# Reading a minibinder's interface with Nup43

The starting design is an 89-residue minibinder that rests its first helix and first strand against nucleoporin Nup43 from Entelegynae spiders.

Target sequence: MSIVKIKFVSRKISKIRFQPKNSSVFVTGSYNDDANQISVWKFPDPSSHMDDEDDVGCIDDDPQIVSTKPFNGCVTDLKVPSDDLIFASSSLGSIFLFKYSEEKLQCIHTWEKLHKFHNSPASTTGISIKGQDVASVGEDGKLCLFNFNVDQNVKEIADADLCSFTSVTYLRHHEIVAGNSLGYLRLWDLRTNIDAPSSLLSLSREQTGISCMNTHPTQSHILATGYDDGTLCIWDMRQDRKPTSHFEGHSAAVTELLFHPTNPDFLYTSSFDSCVWQWDASGLRNPVSIFNTPMDPQEKNFTKGNPWLNCDAHKHKLEITALSGQTWTCVNTLDISGTTLIWGTDNEELCILNDVIV

Starting binder: SEIEELTEFLSDFAKKLLVYRVKHGEKLNQTRTYRVAGPSGRIYEVETTLYKDEDGIPQIEVSLLDGSGRVLKRFKINYKTLEVTELPV

This is the structural model for those sequences.
Amino acid sequence: MSIVKIKFVSRKISKIRFQPKNSSVFVTGSYNDDANQISVWKFPDPSSHMDDEDDVGCIDDDPQIVSTKPFNGCVTDLKVPSDDLIFASSSLGSIFLFKYSEEKLQCIHTWEKLHKFHNSPASTTGISIKGQDVASVGEDGKLCLFNFNVDQNVKEIADADLCSFTSVTYLRHHEIVAGNSLGYLRLWDLRTNIDAPSSLLSLSREQTGISCMNTHPTQSHILATGYDDGTLCIWDMRQDRKPTSHFEGHSAAVTELLFHPTNPDFLYTSSFDSCVWQWDASGLRNPVSIFNTPMDPQEKNFTKGNPWLNCDAHKHKLEITALSGQTWTCVNTLDISGTTLIWGTDNEELCILNDVIV
Amino acid sequence: SEIEELTEFLSDFAKKLLVYRVKHGEKLNQTRTYRVAGPSGRIYEVETTLYKDEDGIPQIEVSLLDGSGRVLKRFKINYKTLEVTELPV
């Protein structure tokens, strides 16, 4: 049985991300009131030189910082698209690109002042990377588009929204969705004239802001959104106007939600309510199971073939497991790689849960 | 009450934070803010200030605030004794 390991780290962790397909290395961004940093962490090798069999209960399996860099402002979003690249967005309206090589971080590019009000910085609240293309959104209601390998090619859509954006993601190379502080989703089709102020408007709930979003890793039309009031929605982005499913899950803002990268029938959520939950939709995948009969050939489009698109009709088969203890600690961010789940708290804690059932 | 339970949690948190920072030689004279959640889903703000007193002994002061910024509870912990001393609001 797995137990949550808690480590004080002298920093409030705002974002945490594993390297792609590497459960041994992850990156943290901080958002302290004072000084901030980007840090790369590494779990110790299983054959650690500090093996002390007389003190098994004190064996230090904790990950250690292998590189760190000062960061200007608070880290607001963090993306690790490859083993050697780290994108971090700043509360001061900038985006920084770091190269990680030979256990060393080096800032190799900075996009300064992408997001701003007239006379002050505006936070860059979200970034998304697709191939070499980058989308960023901010408190200023702007959308910025650029290629990180090409100098001086930032496309700005300055009046993309009247209120602050909170999150952004590519759905595919030519489609971007962003959530705003009033609970609306906005969509862009980049194959059209992107010089237009906005490409498309999507309706969402208006009662609470969108706090986070993530796409299904293999079916990009499936979007999950989390909200400031703790609700979650699943969207089929091929459909109009309404989420496919709506859940009153957490009792405070959902701070992050992620589909498991290799088994996306599982979804993980963190919240200011101190909870980290696993949502298991796998019971919805085999609709034949009630009667033990093969699926009728005429049912090839049954519920669109993805369990997340069935959630509203079959909520009793969706299983929710609390992975954190009930504490008073707001959880800011999480990530999962293989069976290792990590999260960061407002109480300057890094939390680690091994052997998560997937 | 929820405030009393939260105060007990914050006392433990503040003690651990104070001990950790002193043992690792970290800079004092900083104020940080935190968010904490009650079982009711209510979010509170917490301010911590670490400093040294006249005798050079590290201290942590904690203020618990509601969502409007009103101070609900204040206390401090002395590194030498690790005892909680309630302060006036």
């Amino acid at each position: 049985m797995s137990i949550v390991k808690i480590k004080f780290v002298s920093r409030k962790i705002s974002k945490i991300r594993f390297q792609p397909k590497n459960s041994s290395v992850f990156v943290t961004g901080s958002y302290n009131d004072d000084a901030n940093q980007i840090s790369v962490w590494k779990f110790p090798d299983p054959s650690s030189h500090m093996d002390d069999e007389d003190d098994v209960g004190c064996i230090d399996d904790d990950p250690q910082i292998v590189s760190t860099k000062p960061f200007n402002g608070c880290v607001t979003d963090l993306k690790v698209p490859s083993d050697d690249l780290i994108f971090a967005s700043s509360s001061l309206g900038s985006i920084f690109l770091f190269k990680y090589s030979e256990e060393k971080l080096q800032c190799i590019h900075t996009w300064e002042k992408l997001h701003k009000f007239h006379n002050s910085p505006a936070s860059t609240t979200g970034i998304s990377i697709k191939g070499q293309d980058v989308a960023s959104v901010g408190e200023d209601g702007k959308l910025c588009l650029f290629n990180f390998n090409v100098d001086q090619n930032v496309k700005e859509i300055a009046d993309a929204d009247l209120c602050s954006f909170t999150s952004v993601t590519y759905l595919r190379h030519h489609e971007i969705v962003a959530g705003n502080s009033l609970g609306y989703l906005r969509l862009w089709d980049l194959r059209t004239n992107i010089d237009a102020p906005s490409s498309l408007l999507s309706l969402s709930r208006e009662q609470t802001g969108i706090s986070c979003m993530n796409t299904h890793p293999t079916q990009s039309h499936i979007l999950a959104t989390g909200y400031d009031d703790g609700t979650l929605c699943i969207w089929d982005m091929r459909q109009d106007r309404k989420p496919t499913s709506h859940f009153e899950g957490h009792s405070a803002a959902v701070t992050e939600l992620l589909f498991h990268p290799t088994n996306p029938d599982f979804l993980y959520t963190s919240s200011f309510d101190s909870c980290v939950w696993q949502w298991d939709a796998s019971g919805l995948r085999n609709p034949v199971s009630i009667f033990n009969t093969p699926m009728d050939p005429q049912e090839k489009n049954f519920t669109k073939g993805n369990p997340w698109l069935n959630c509203d009709a079959h909520k009793h088969k969706l299983e929710i497991t609390a992975l954190s203890g009930q504490t008073w600690t707001c959880v800011n961010t999480l990530d999962i790689s293989g069976t290792t789940l990590i999260w960061g708290t407002d109480n300057e804690e890094l939390c680690i849960l091994n052997d998560v059932i997937v | 009450s929820e405030i009393e339970e939260l105060t007990e949690f914050l006392s433990d948190f503040a003690k651990k934070l104070l001990v950790y920072r002193v043992k690792h030689g970290e800079k004092l004279n900083q104020t940080r803010t935190y968010r904490v959640a009650g079982p009711s889903g209510r979010i509170y703000e917490v301010e911590t200030t670490l400093y040294k007193d006249e005798d050079g002994i590290p201290q942590i002061e904690v203020s618990l605030l509601d969502g409007s910024g009103r101070v609900l509870k204040r206390f401090k912990i002395n590194y030498k004794t690790l005892e909680v001393t309630e302060l006036p609001v």

The helix reaches from target Trp328 to Phe8, while the strand meets target Asp33, Asp34, Asp346 and Glu348. All structures and outcomes here are computed, so real binding may differ.

## Variant 1

Binder Phe13 touches target Phe8 and Asn347, Thr33 bonds to target Lys12 and Asp33, and Ile43 touches target Phe272. How would binding shift with F13K, T33E and I43L?

Prediction: It would likely weaken. Lys13 bonds to Asn347's backbone but leaves Phe8. Glu33 loses Asp33, perhaps through like-charge repulsion, while Leu43 keeps Phe272.

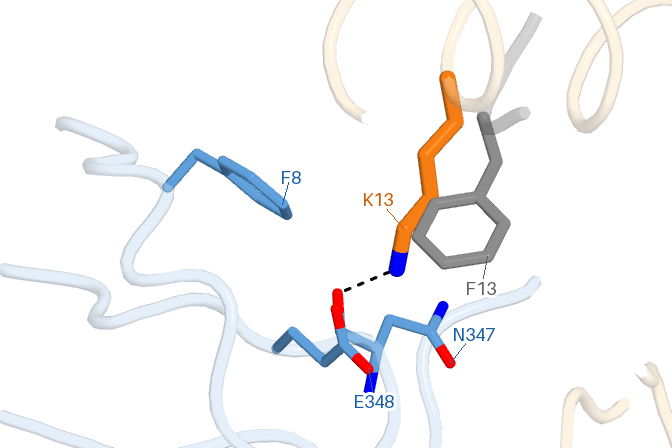
F13K near target Phe8, Asn347 and Glu348, with the old side chain gray, the new one orange and target residues blue. These views use one predicted model apiece and draw its polar contacts as dashes; a bond that most other predictions lack is treated as absent in the text.

## Variant 2

Binder Glu5 and Pro39 lie against target Trp328, and Tyr20 against target Phe8, also bonding to its backbone. Quick check on E5W, Y20G and P39N: gain, loss, or wash?

Prediction: A large loss. No reliable pose emerges. Removing Tyr20's ring may contribute, but the changes cannot be separated.

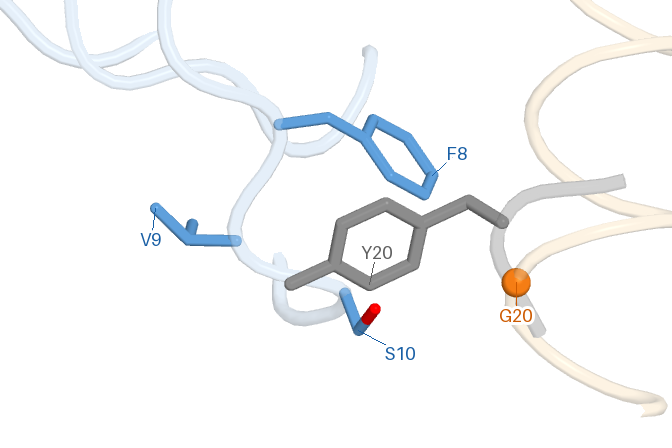
Y20G near target Phe8, Val9 and Ser10.

## Variant 3

Binder Glu5 and Phe9 touch target Trp328, and Phe13 touches target Phe8 and Asn347. Is binding gained or reduced with E5G, F9E and F13H?

Prediction: Gained, making this the running best. Gly5 has no lasting contact, but Glu9 hydrogen-bonds to Trp328 and His13 to Asn347's backbone. Both retain their packing, so adding polar bonds without sacrificing fit plausibly helps.

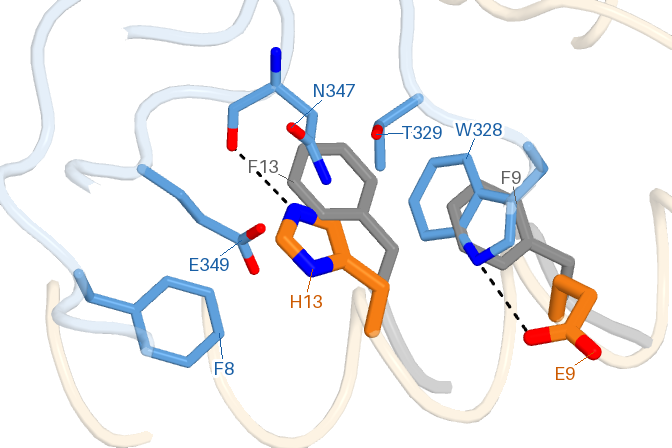
F13H and F9E near target Phe8, Trp328 and Asn347.

## Variant 4

Binder Glu9 bonds to target Trp328, Tyr34 touches target Asp346 and Asn347, and Ala37 meets target Asp273 and Trp328's backbone. How would binding respond to E9A, Y34F and A37R?

Prediction: It would likely weaken. Phe34 keeps its contacts and Arg37 adds a bond to target Ser251. However, Ala9 cannot hydrogen-bond through its side chain and binder Ile43 leaves target Phe272, losses that may outweigh the addition.

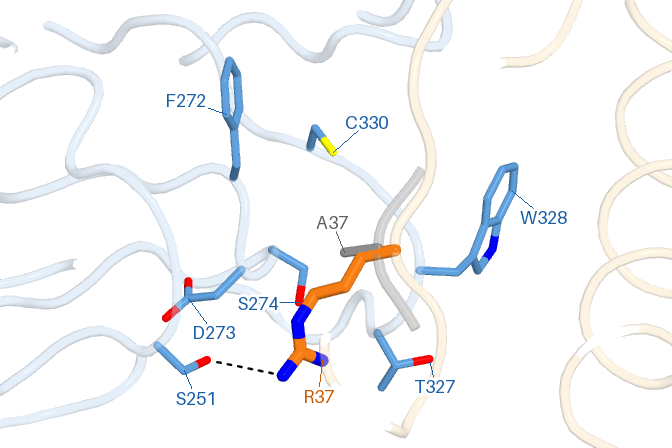
A37R near target Ser251, Asp273 and Trp328.

## Variant 5

Binder Arg35 touches target Phe272, hydrogen-bonds to target Tyr31 and forms a salt bridge with target Asp346. R35K alone: gain, loss, or wash?

Prediction: A gain, and the new running best. Lys35 gives up the Tyr31 bond and the salt bridge, yet keeps a backbone bond to Asp346 and nestles against target Phe272, Cys330 and Asp346. The fit of its slimmer chain apparently matters more than charge pairing.

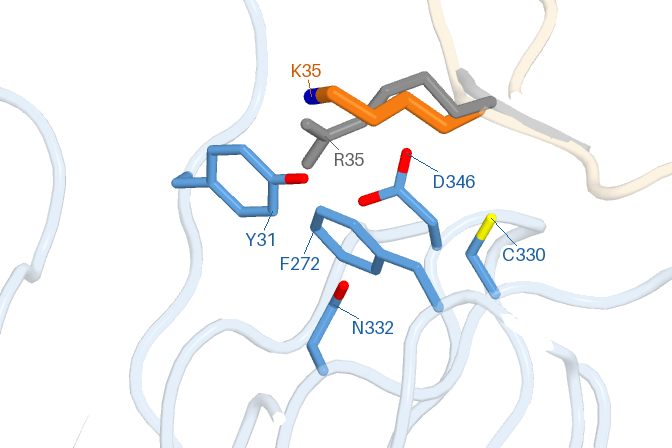
R35K near target Tyr31, Phe272, Cys330 and Asp346.

## Variant 6

Binder Tyr20 touches target Phe8 and Ser10, Tyr34 target Asp346 and Asn347, and Lys35 target Phe272, Cys330 and Asp346. Is binding gained or reduced with Y20M, Y34F and K35R?

Prediction: Greatly reduced. Met20 loses Ser10, Phe34 keeps its contacts, and Arg35 recovers the salt bridge but leaves Cys330. Undoing the previous gain probably explains part of the drop.

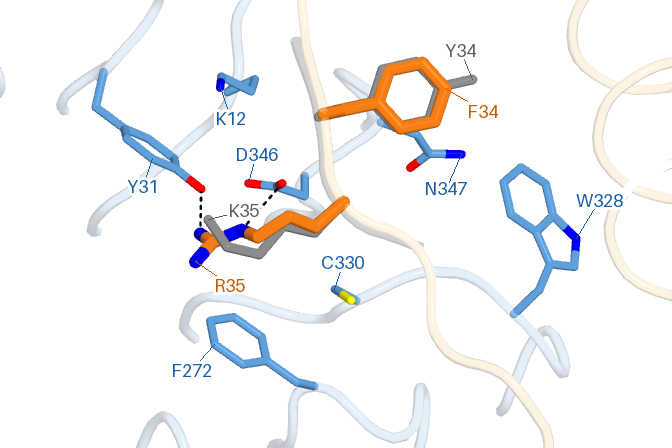
K35R and Y34F near target Phe272, Asp346 and Asn347.

## Variant 7

Binder Gln30 touches target Asp34, Val36 touches target Trp328, and Thr48 has no lasting target contact. How would binding shift with Q30F, V36K and T48I?

Prediction: It would probably strengthen, so this becomes the running best. Phe30 stays on Asp34 and Ile48 remains off the interface. Lys36 and binder Glu9 now hydrogen-bond to target Asn347, while binder Glu2 and Leu6 settle against Trp328. This rearrangement may underlie the gain, though no change is tested alone.

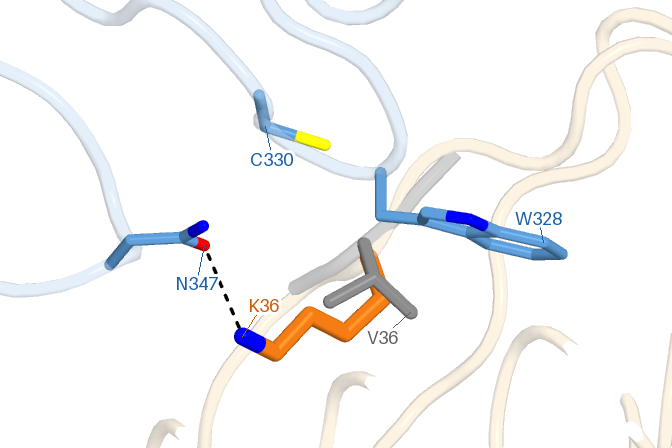
V36K near target Trp328, Cys330 and Asn347.

## Variant 8

Binder Arg21 bonds to target Ser10, Tyr34 now bonds to target Glu348, and Ile43 touches target Phe272 and Cys330. R21F, Y34F and I43M: gain, loss, or wash?

Prediction: A large loss, with a shifted pose. Phe21 moves to target Phe8, Phe34 slides toward target Trp328, and Met43 loses Cys330. Neither phenylalanine side chain can make its predecessor's hydrogen bond, which may let the binder slip.

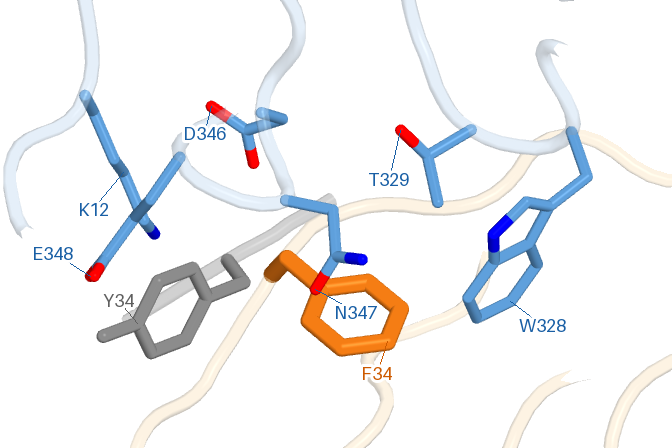
Y34F near target Lys12, Trp328 and Glu348.

## Variant 9

Binder Glu2 touches target Trp328, Leu17 target Phe8 and Ser10, and Ile43 target Phe272 and Cys330. Is binding gained or reduced with E2V, L17N and I43Y?

Prediction: Sharply reduced. The model finds no dependable placement. Polar asparagine may suit Phe8 poorly, and tyrosine may crowd Phe272, but both explanations are tentative.

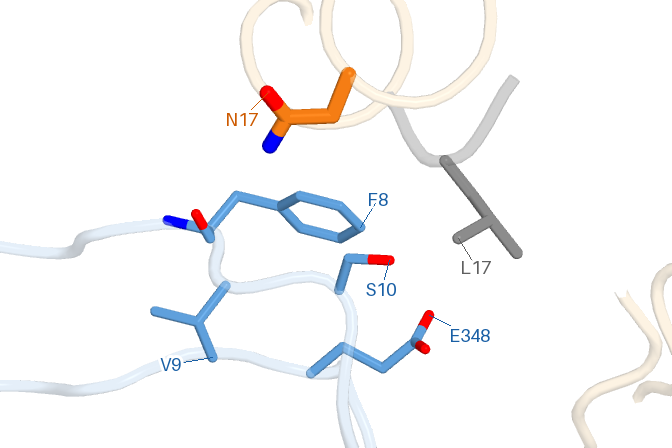
L17N overlaid on the earlier design's pose, near target Phe8 and Ser10.

## Variant 10

Binder Lys35 lies against target Phe272 and Cys330, Ala37 against target Asp273, and Pro39 against target Trp328. What would K35H, A37Y and P39K do to binding?

Prediction: It would likely weaken. His35 and Lys39 only graze the target. Tyr37 reaches Phe272 while binder Ile43 loses it, suggesting that the new ring displaces useful packing.

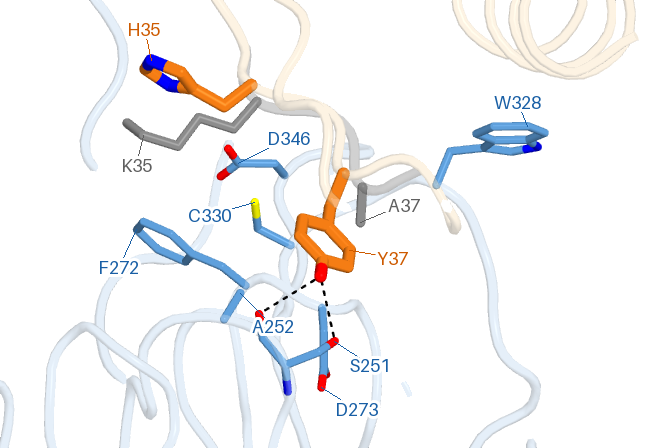
A37Y and K35H near target Phe272, Asp273 and Cys330.

## Variant 11

Binder Gly5 grazes target Trp328, Pro39 rests on it, and Ile43 touches target Phe272 and Cys330. Quick check on G5L, P39R and I43L: gain, loss, or wash?

Prediction: A large loss. Leu5 gains Trp328, but Arg39 hardly reaches it and Leu43 has no lasting contact. Binder Lys35 also leaves Cys330, so this patch seems to loosen as a whole.

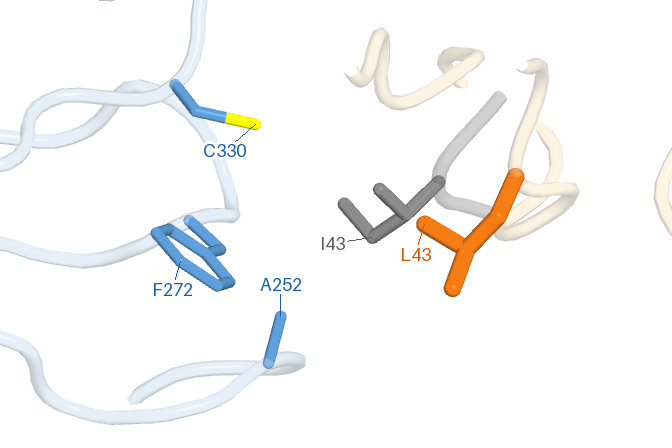
I43L near target Ala252, Phe272 and Cys330.

## Variant 12

Binder Tyr20 touches target Phe8 and Ser10, Phe30 target Asp34, and Ile43 target Phe272 and Cys330. Is binding gained or reduced with Y20R, F30H and I43V?

Prediction: Greatly reduced, and the pose moves. Arg20 forms a salt bridge with target Glu349 but loses Ser10, His30 makes only glancing contact, and Val43 loses Cys330. The new charge pairing apparently cannot offset poorer packing.

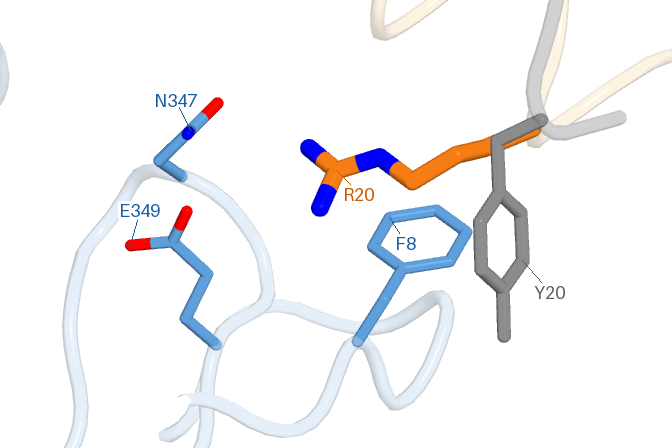
Y20R near target Phe8 and Glu349, with the old binder overlaid on the new pose.

## Variant 13

Binder Glu2 touches target Trp328. Binder His13 and Lys16 both touch target Phe8, and pair with target Glu348 and Glu349 respectively. How would binding shift with E2V, H13S and K16Y?

Prediction: It would likely weaken greatly, with no trustworthy pose. Serine is probably too short to replace histidine, and tyrosine lacks lysine's charge, though the cause remains uncertain.

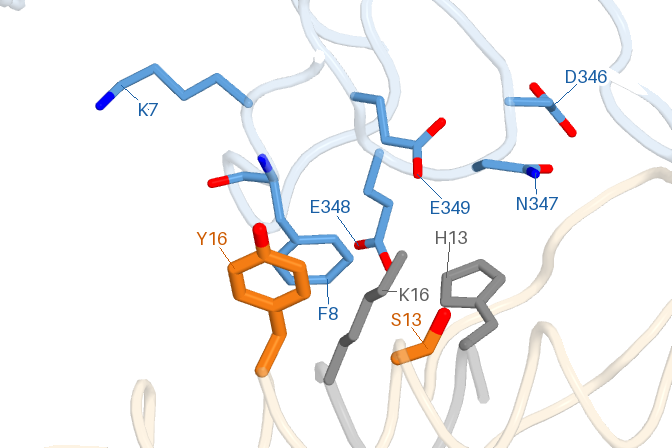
H13S and K16Y overlaid on the earlier design's pose, near target Phe8, Glu348 and Glu349.

## Variant 14

Binder Arg32 forms salt bridges with target Asp34 and Glu348, bonds to target Ser10's backbone and touches target Asn32. R32K alone: gain, loss, or wash?

Prediction: A loss. Of those partners Lys32 keeps only Glu348, and it sits near the like charge of target Arg11. Binder Thr33 also loses its bonds to target Asp33. Arginine's broad, forked tip seems necessary for holding several partners at once.

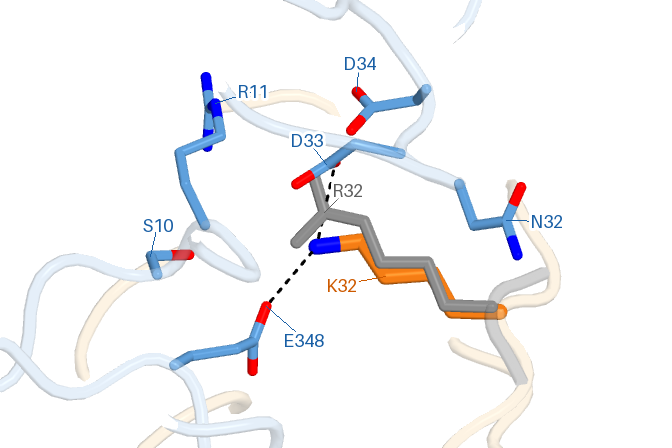
R32K near target Arg11, Asp34 and Glu348.

## Variant 15

Binder Tyr20 touches target Phe8 and Ser10, Arg21 bonds to Ser10, and Thr33 bonds to target Lys12 and Asp33. Is binding gained or reduced with Y20F, R21E and T33N?

Prediction: Neither; it is about the same, and the running best stands. Phe20 keeps the packing and adds target Val9, while Glu21 and Asn33 preserve the hydrogen bonds. Each seems to supply the chemistry its position needs.

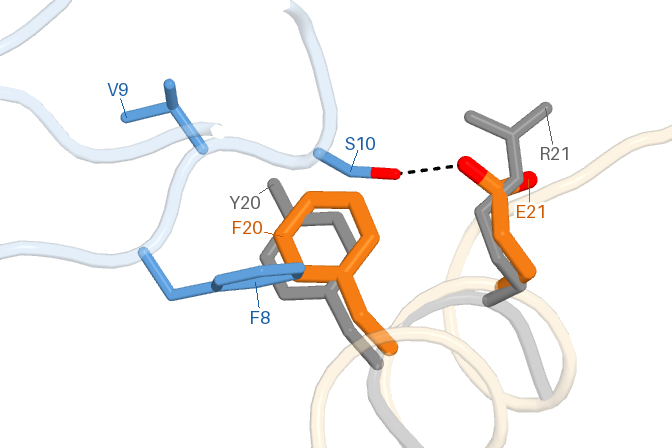
Y20F and R21E near target Phe8, Val9 and Ser10.

## What this target wants

The overall best is variant 7, carrying E5G, F9E, F13H, Q30F, R35K, V36K and T48I. It is predicted to bind far better than the starting design.

Final binder: SEIEGLTEELSDHAKKLLVYRVKHGEKLNFTRTYKKAGPSGRIYEVEITLYKDEDGIPQIEVSLLDGSGRVLKRFKINYKTLEVTELPV

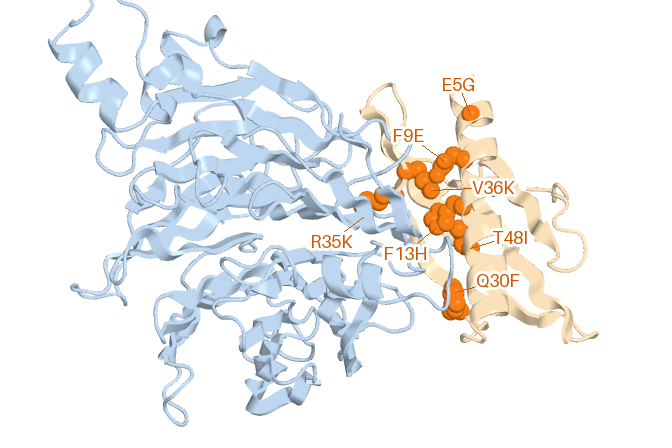
The final complex, with the target pale blue, the binder pale orange and side chains that differ from the start as orange spheres.

The clearest evidence, from single changes, favors binder Arg32 between target Asp34 and Glu348, and slender binder Lys35 against target Phe272 and Cys330.

From grouped changes, the predictions favor an aromatic ring at binder position 20 and hydrophobic Leu17 against target Phe8. They favor polar side chains that reach target Asn347, Glu348 and Glu349, as binder Glu9, His13, Lys16, Tyr34 and Lys36 do, and hydrogen-bonding residues at 21 and 33. Compact binder Ala37 and Pro39 appear to suit target Trp328, with Ile43 fitting beside target Phe272.

The predictions argue against bulk at binder position 37, long charged chains at 39, removing Tyr34's hydroxyl or replacing Ile43, although none is tested alone. They also discourage giving up close packing to gain a salt bridge.